Sequence variants of a nanobody designed against osmotically inducible protein C

Target, osmotically inducible protein C: MAHGTAHIGRDTYRTDIDVSGHRLVADEPTALGGADAGPAPYDLILAGLGACTAITLRMYADRKDWPLDSVDVALRTVKGEHGLEIKRTLTLAGLDEEQRAQLADVAERTPVTLTLKGGLPIHTTLA

Starting nanobody (VHH), numbered sequentially and not by an antibody scheme: EVQLLESGGGEVQPGGSLRLSCAASGFTISDYETSWYRQAPGKQREWVSEINISGVTDYAESVKGRFTISRDNAKNTLYLQMSSLRAEDTAVYYCAKFSFDDEFLLRLHWGQGTLVTVKP

Predicted complex (target, then binder):
């Protein structure tokens, strides 16, 4: 179960984040008024998708005893016809063409991929 | 609750055949990837075969051409038809339900296993 907090004070726009005991800093680029002290919010979305993709493909191949050497996941956001899109490119070393095709299909069904495709309900309260 | 019950194991001569069954309850078998694994004495559990949601099958190299995975959706049952059995096929065979999980990324549910012994 993921758990996190984010804190921003008056320093524009350094945000101190704790997710499950791991500390991160987020910010905005200087062109957008930030101090570029860390990734912007959408960079963190790509980081989450990249981590899920790489880890899940490694786990999937390992359970099938496949000789996967490495997974490299290249990600970027692009403006598409119906809003923001993510381009994801996989480089899979150590596998044959059929195995690589199967992992590309698996990537479409990984948990964070499905979450980003479908969204999650968000419930907001004031403390 | 998810349950997987393997059956059909036993003793067989080299070159013989066996059909293993895995009766599933608590989930619809065609909604998930389901697999056979095996564990020989003193060895780690190894993947043997899988059938995905679309019905596409896949096999470990060591069993290709000898084993056939299938399912019967009406009986909610997974099968492994084994032929041309060899001594190295001796193992406890497990069926498994695979799912993606938002906490652990991957989750496998296991049956209790059925023993296959290939003896001269």
């Amino acid at each position: 179960m993921a758990h996190g907090t984010a804190h921003i004070g008056r320093d524009t726009y350094r945000t101190d984040i704790d997710v499950s005991g791991h500390r991160l800093v987020a910010d905005e680029p200087t062109a957008l008024g930030g101090a570029d002290a860390g990734p912007a919010p959408y960079d963190l979305i790509l980081a989450g998708l990249g981590a899920c993709t790489a880890i899940t493909l490694r786990m999937y191949a390992d359970r099938k005893d496949w000789p996967l050497d490495s997974v490299d996941v290249a990600l970027r956001t692009v403006k598409g016809e119906h809003g923001l899109e993510i381009k994801r490119t996989l480089t899979l070393a150590g596998l044959d063409e059929e195995q690589r095709a199967q992992l590309a299909d698996v990537a479409e069904r990984t948990p964070v991929t499905l979450t980003l495709k479908g969204g999650l309900p968000i419930h907001t309260t004031l403390a | 609750e998810v349950q997987l019950l393997e059956s059909g194991g036993g003793e067989v001569q080299p070159g013989g055949s066996l059909r293993l069954s895995c009766a599933a309850s608590g989930f619809t078998i065609s909604d998930y990837e389901t697999s056979w694994y095996r564990q020989a004495p003193g060895k780690q559990r190894e993947w043997v075969s899988e059938i995905n949601i679309s019905g596409v099958t896949d096999y470990a190299e060591s069993v290709k051409g000898r084993f056939t995975i299938s399912r019967d959706n009406a009986k909610n049952t997974l099968y492994l038809q084994m032929s041309s059995l060899r001594a190295e096929d001796t193992a406890v065979y497990y069926c498994a339900k695979f799912s993606f999980d938002d906490e652990f990324l991957l989750r496998l549910h296991w049956g209790q296993g059925t023993l296959v012994t290939v003896k001269p």

No binding measurements were used here; all structures and outcomes were predicted.

There was reason to expect that L105S made binding weaker than in the starting design, which served as the reference. In the binder's CDR3, Leu105 lay against target Ile55 and Met59, whereas the serine variant could not be placed reliably on the target. A small, polar side chain was probably a poor cover for these hydrophobic helix residues, and the edit was dropped.

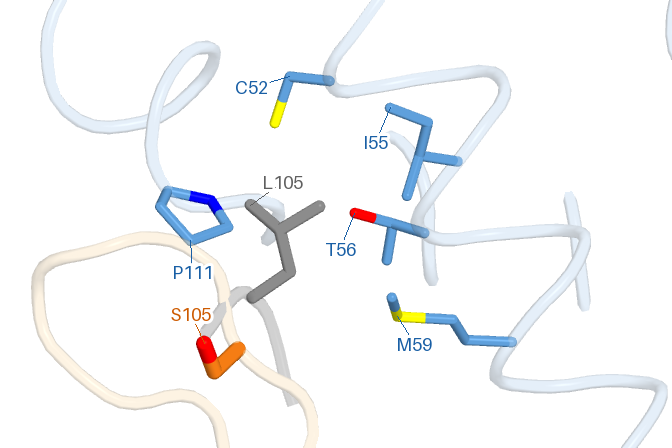
L105S with target Ile55, Met59 and Pro111, showing the old side chain in gray, the new one in orange and target residues in blue. These views use one predicted model apiece and draw its polar contacts as dashes; the text follows the consensus of the predictions, so the two can differ.

Once E33T was in the sequence, predicted affinity was lower, and the reference was unchanged. Glu33, in CDR1, had formed a hydrogen bond to target Tyr60 and salt bridges with Arg63 and Arg109. The variant gave no dependable model, but neutral threonine cannot form salt bridges, which may explain the loss.

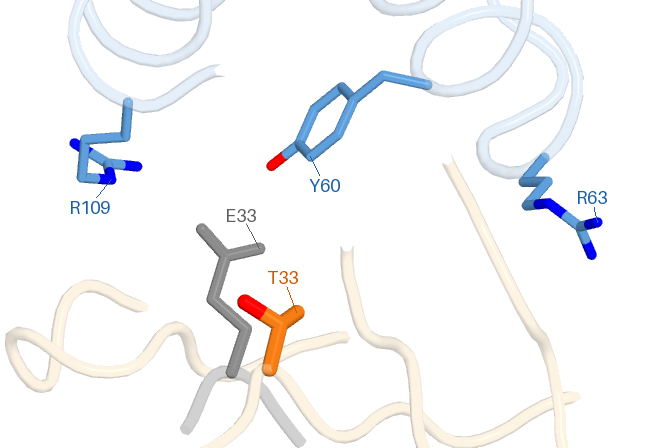
E33T with target Tyr60, Arg63 and Arg109.

In models of the complex, the variant combining E33G and L106Y bound far less favorably than the reference and was set aside. Glycine removed the CDR1 carboxylate, while tyrosine put a bulky ring where CDR3 Leu106 had rested on target Met59. The binding geometry became uncertain, and the cost could not be divided between the edits.

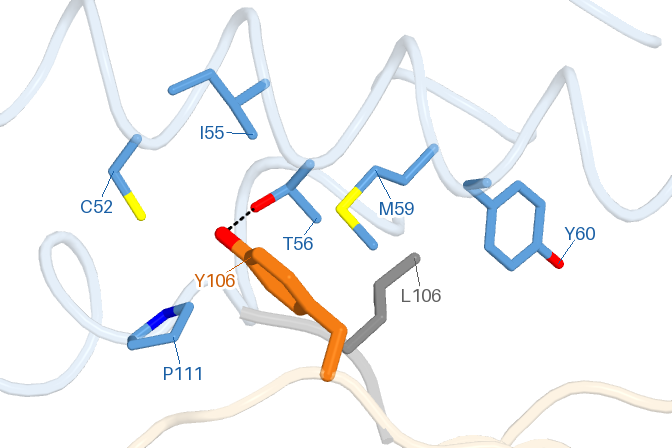
L106Y with target Ile55, Thr56, Met59 and Tyr60.

As for F104T, the nanobody was predicted to bind better, and this variant became the reference. Both phenylalanine and threonine at this CDR3 position only grazed target Met59, so the contacts did not explain the gain. A smaller, more polar residue may simply have suited the loop.

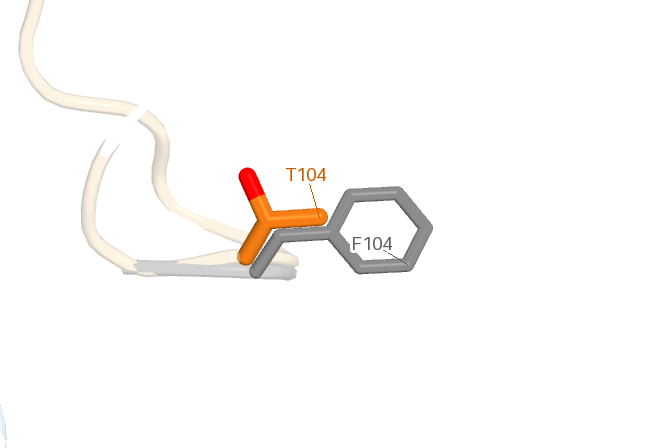
F104T, with no target residue near enough to be drawn.

With F100I applied, modelled binding was reduced, so Phe100 was retained in CDR3. Its ring had lain against target Thr56, Val106 and Arg109, whereas isoleucine met Arg109 and Pro111. Elsewhere, binder Asp58 gained a hydrogen bond to target Gln102 and binder Leu105 reached Pro111, while binder Leu108 lost contact with target Arg63. The branched side chain apparently could not span the surface that the flat ring had covered.

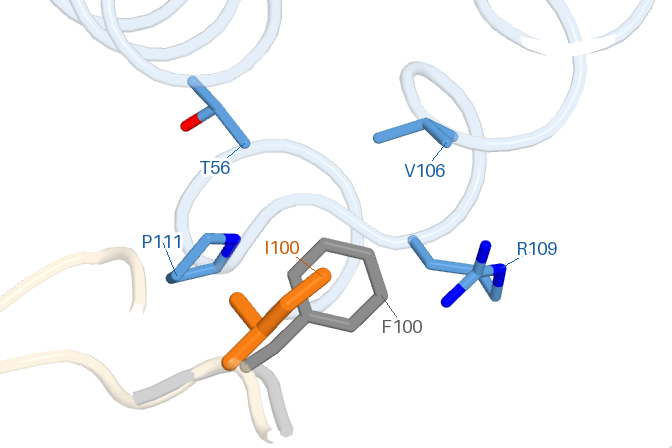
F100I with target Thr56, Val106, Arg109 and Pro111.

The computed outcome of D58G with D102N was no real change in binding, and neither edit was kept. Glycine removed the salt bridge from CDR2 Asp58 to target Lys64, while CDR3 residue 102 only brushed target Pro111 in either form. Binder Glu33, Tyr37 and Glu50 lost their polar links to target Arg63. However, binder Glu33 and Phe98 gained contacts with Lys64, and binder Ile53 with target Arg109, which may have compensated.

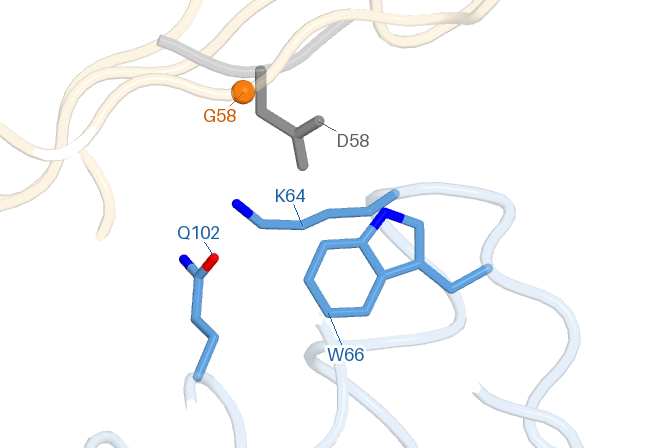
D58G with target Lys64, Trp66 and Gln102.

E103I together with L105T was expected to make binding much weaker, and the pair was discarded. In the reference CDR3, Glu103 touched target Met1 and Leu105 covered Ile55 and Met59; the variant had no well-defined placement. The result was consistent with L105S in suggesting a need for leucine's hydrophobic reach, although E103I may also have contributed.

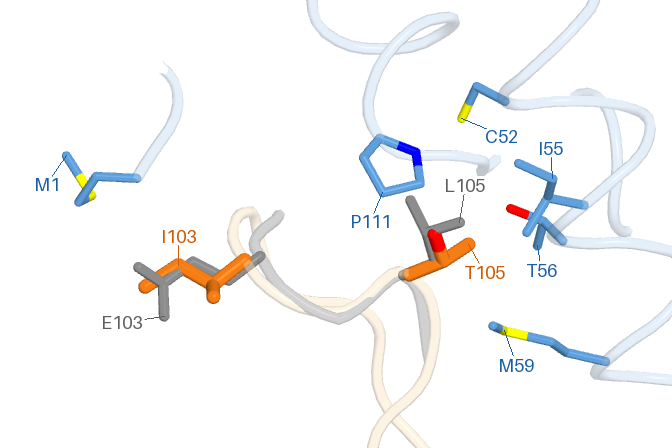
L105T and E103I with target Met1, Ile55, Met59 and Pro111.

Once D101F was introduced, predicted affinity was far lower, and the reference stood. Asp101, in CDR3, had made only marginal contact with target Pro111, and the variant complex could not be modelled with confidence. Direct contacts did not account for so large a loss; the aspartate may have supported the shape of the loop.

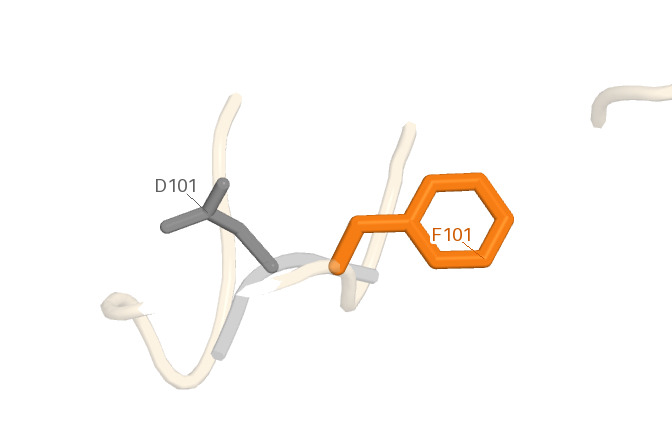
D101F, with no target residue close enough to appear.

In the modelled complex, the E-for-F variant F100E bound far less favorably than the reference and was not pursued. The edit put a charge where the binder's ring had met target Thr56, Val106 and Arg109, and no reliable arrangement emerged. Despite the nearby arginine, this site seemed to prefer a broad nonpolar face, as F100I had also suggested.

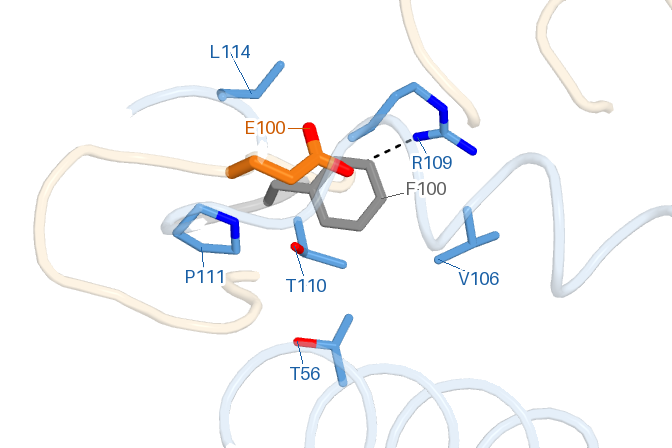
F100E with target Thr56, Val106, Arg109 and Pro111.

As for L105P, the nanobody ended up with much worse predicted binding, so leucine stayed. The variant's position on the target was unresolved. Proline, like serine and threonine, was probably too short to replace leucine against target Ile55 and Met59, and its constrained backbone may also have distorted CDR3.

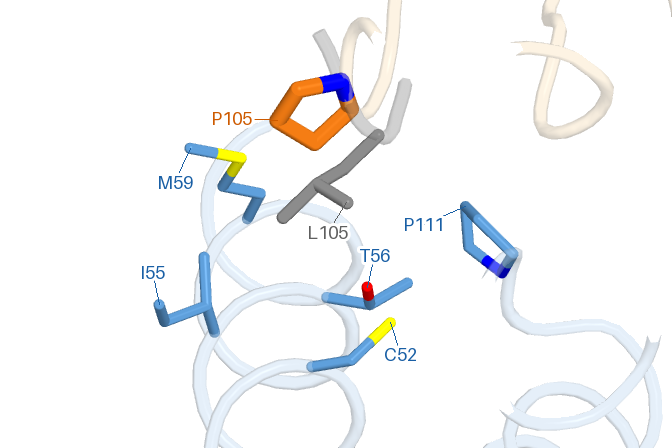
L105P with target Ile55, Thr56, Met59 and Pro111.

With F98L applied, binding was predicted to be enhanced, and the edit joined F104T in the reference. Leucine at this CDR3 position kept phenylalanine's contacts with target Tyr60 and Arg63, while binder Leu105 gained contact with target Pro111 and binder Leu106 with Arg63. Framework Tyr37 and Trp47 lost backbone-mediated hydrogen bonds to target Arg63 and Asp65, respectively, and binder Glu103 left target Met1. The smaller side chain may have let the loop settle more closely against the helices.

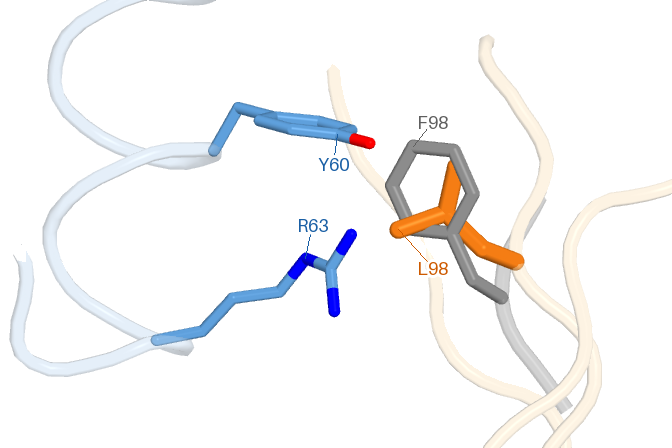
F98L with target Tyr60 and Arg63.

The predicted outcome of D102V was no appreciable change in binding, and the reference was retained. Valine, like aspartate, merely skimmed target Pro111. Together with the earlier asparagine variant, this suggested that the side chain at this peripheral CDR3 position mattered little.

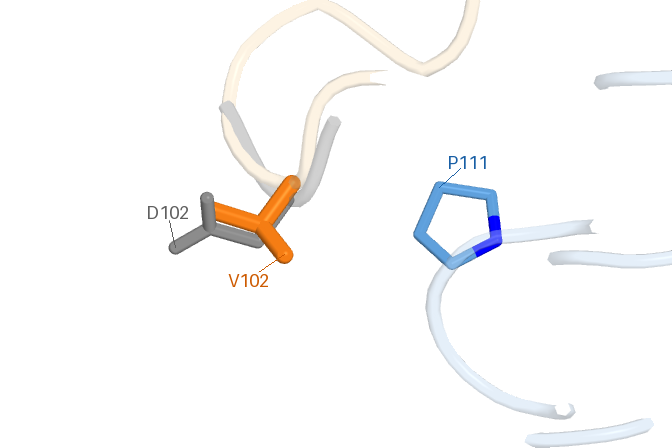
D102V with target Pro111.

There was reason to expect that L98W made binding much weaker, and it was not carried forward. Whereas binder Leu98 had contacted target Tyr60 and Arg63, tryptophan contacted Tyr60 and Lys64. Binder Glu33, Tyr37 and Glu50 lost their bonds to the Arg63 side chain, although Tyr37 and Leu106 gained backbone-mediated hydrogen bonds with that residue and Glu50 lay against Lys64. The order of leucine, then phenylalanine, then tryptophan suggested limited room. The lost bonds alone were an incomplete explanation, since the D58G and D102N variant had tolerated their loss.

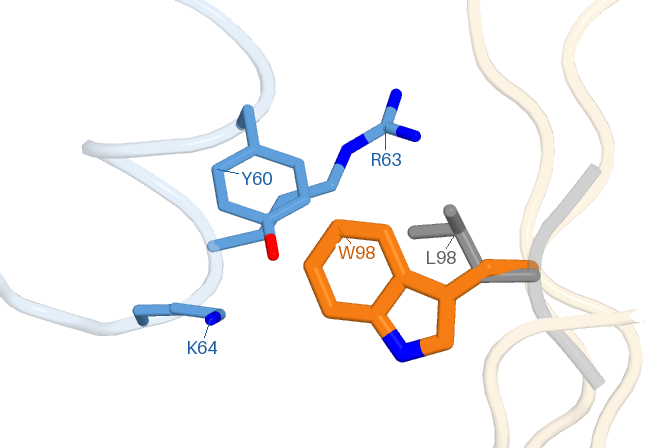
L98W with target Tyr60, Arg63 and Lys64.

Once E33D and S54H were in the sequence, computed affinity was higher, and this variant became the reference. The shorter Asp33 kept the salt bridge with target Arg109 but gave up glutamate's contacts with Tyr60 and Arg63. In CDR2, where Ser54 had lacked a consistent partner, His54 formed a hydrogen bond to target Asp105. Binder Glu50 and Ile53 also gained packing against target Lys64 and Arg109, respectively. Keeping the charge while engaging more of CDR2 plausibly helped, but neither edit was tested alone.

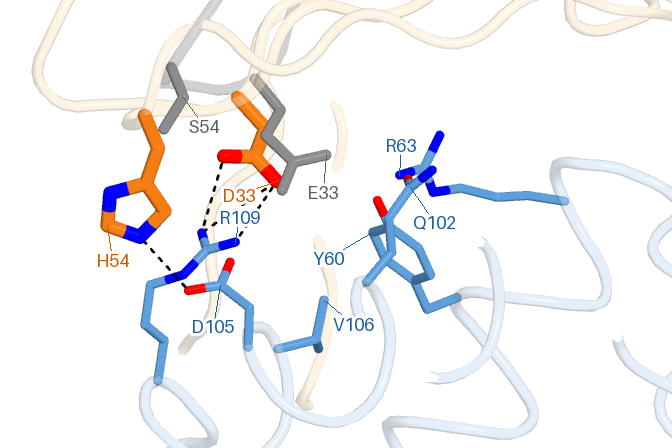
E33D and S54H with target Tyr60, Arg63, Asp105 and Arg109.

In models of the complex, the variant carrying L106M and L108E bound about as favorably as the reference and was not adopted. In CDR3, methionine preserved the contacts of Leu106 with target Met59, Tyr60 and Arg63. Glu108 lay against Arg63 and formed a salt bridge with it, where leucine had scarcely reached. The cost of desolvating another charge may have cancelled that benefit, or the edits may have offset each other.

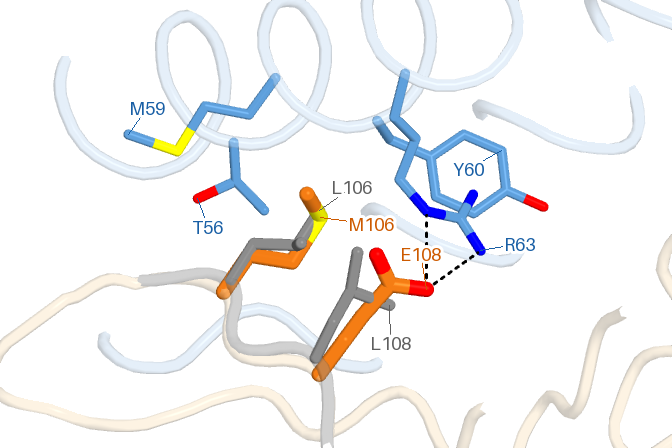
L106M and L108E with target Met59, Tyr60 and Arg63.

The best design overall carried E33D, S54H, F98L and F104T, and was predicted to bind far better than the starting nanobody.

Final sequence: EVQLLESGGGEVQPGGSLRLSCAASGFTISDYDTSWYRQAPGKQREWVSEINIHGVTDYAESVKGRFTISRDNAKNTLYLQMSSLRAEDTAVYYCAKLSFDDETLLRLHWGQGTLVTVKP

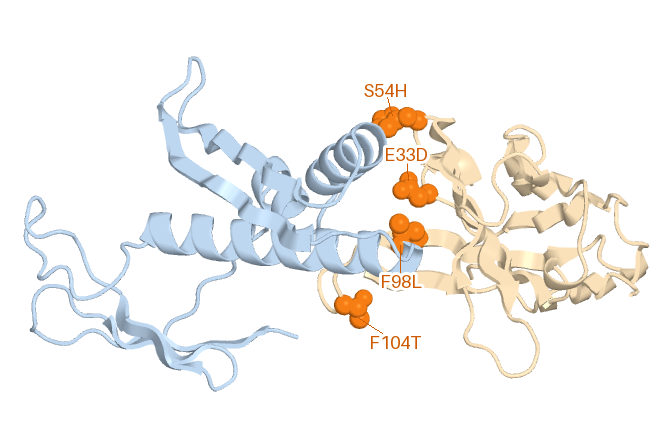
The final complex, with the target in pale blue, the binder in pale orange and side chains that differ from the start as orange spheres.

Taken together, the predictions favored a binder that laid hydrophobic CDR3 side chains across the target's helices: Leu98 on target Tyr60 and Arg63; Phe100 on Thr56, Val106, Arg109 and Pro111; Leu105 on Ile55, Met59 and Pro111; and Leu106 on Met59, Tyr60 and Arg63. Fit appeared more important than bulk, with an aromatic ring preferred at binder position 100, leucine at 98 and 105, and leucine or perhaps methionine at 106.

Around this core, the models favored acidic binder residues facing the target's basic ones, with Asp33 at Arg109 and Glu50 at Arg63 and Lys64. Hydrogen bonds from binder Tyr37 and His54 to target Arg63 and Asp105 accompanied them. Not every salt bridge appeared to matter, as variants that removed one at binder position 58 or added one at 108 changed little. At the binder's periphery, threonine was preferred to phenylalanine at 104, and position 102 was tolerant. The predictions argued against losing the acid at 33, enlarging 98, replacing the ring at 100, placing short polar residues or proline at 105, and exchanging Asp101 for phenylalanine.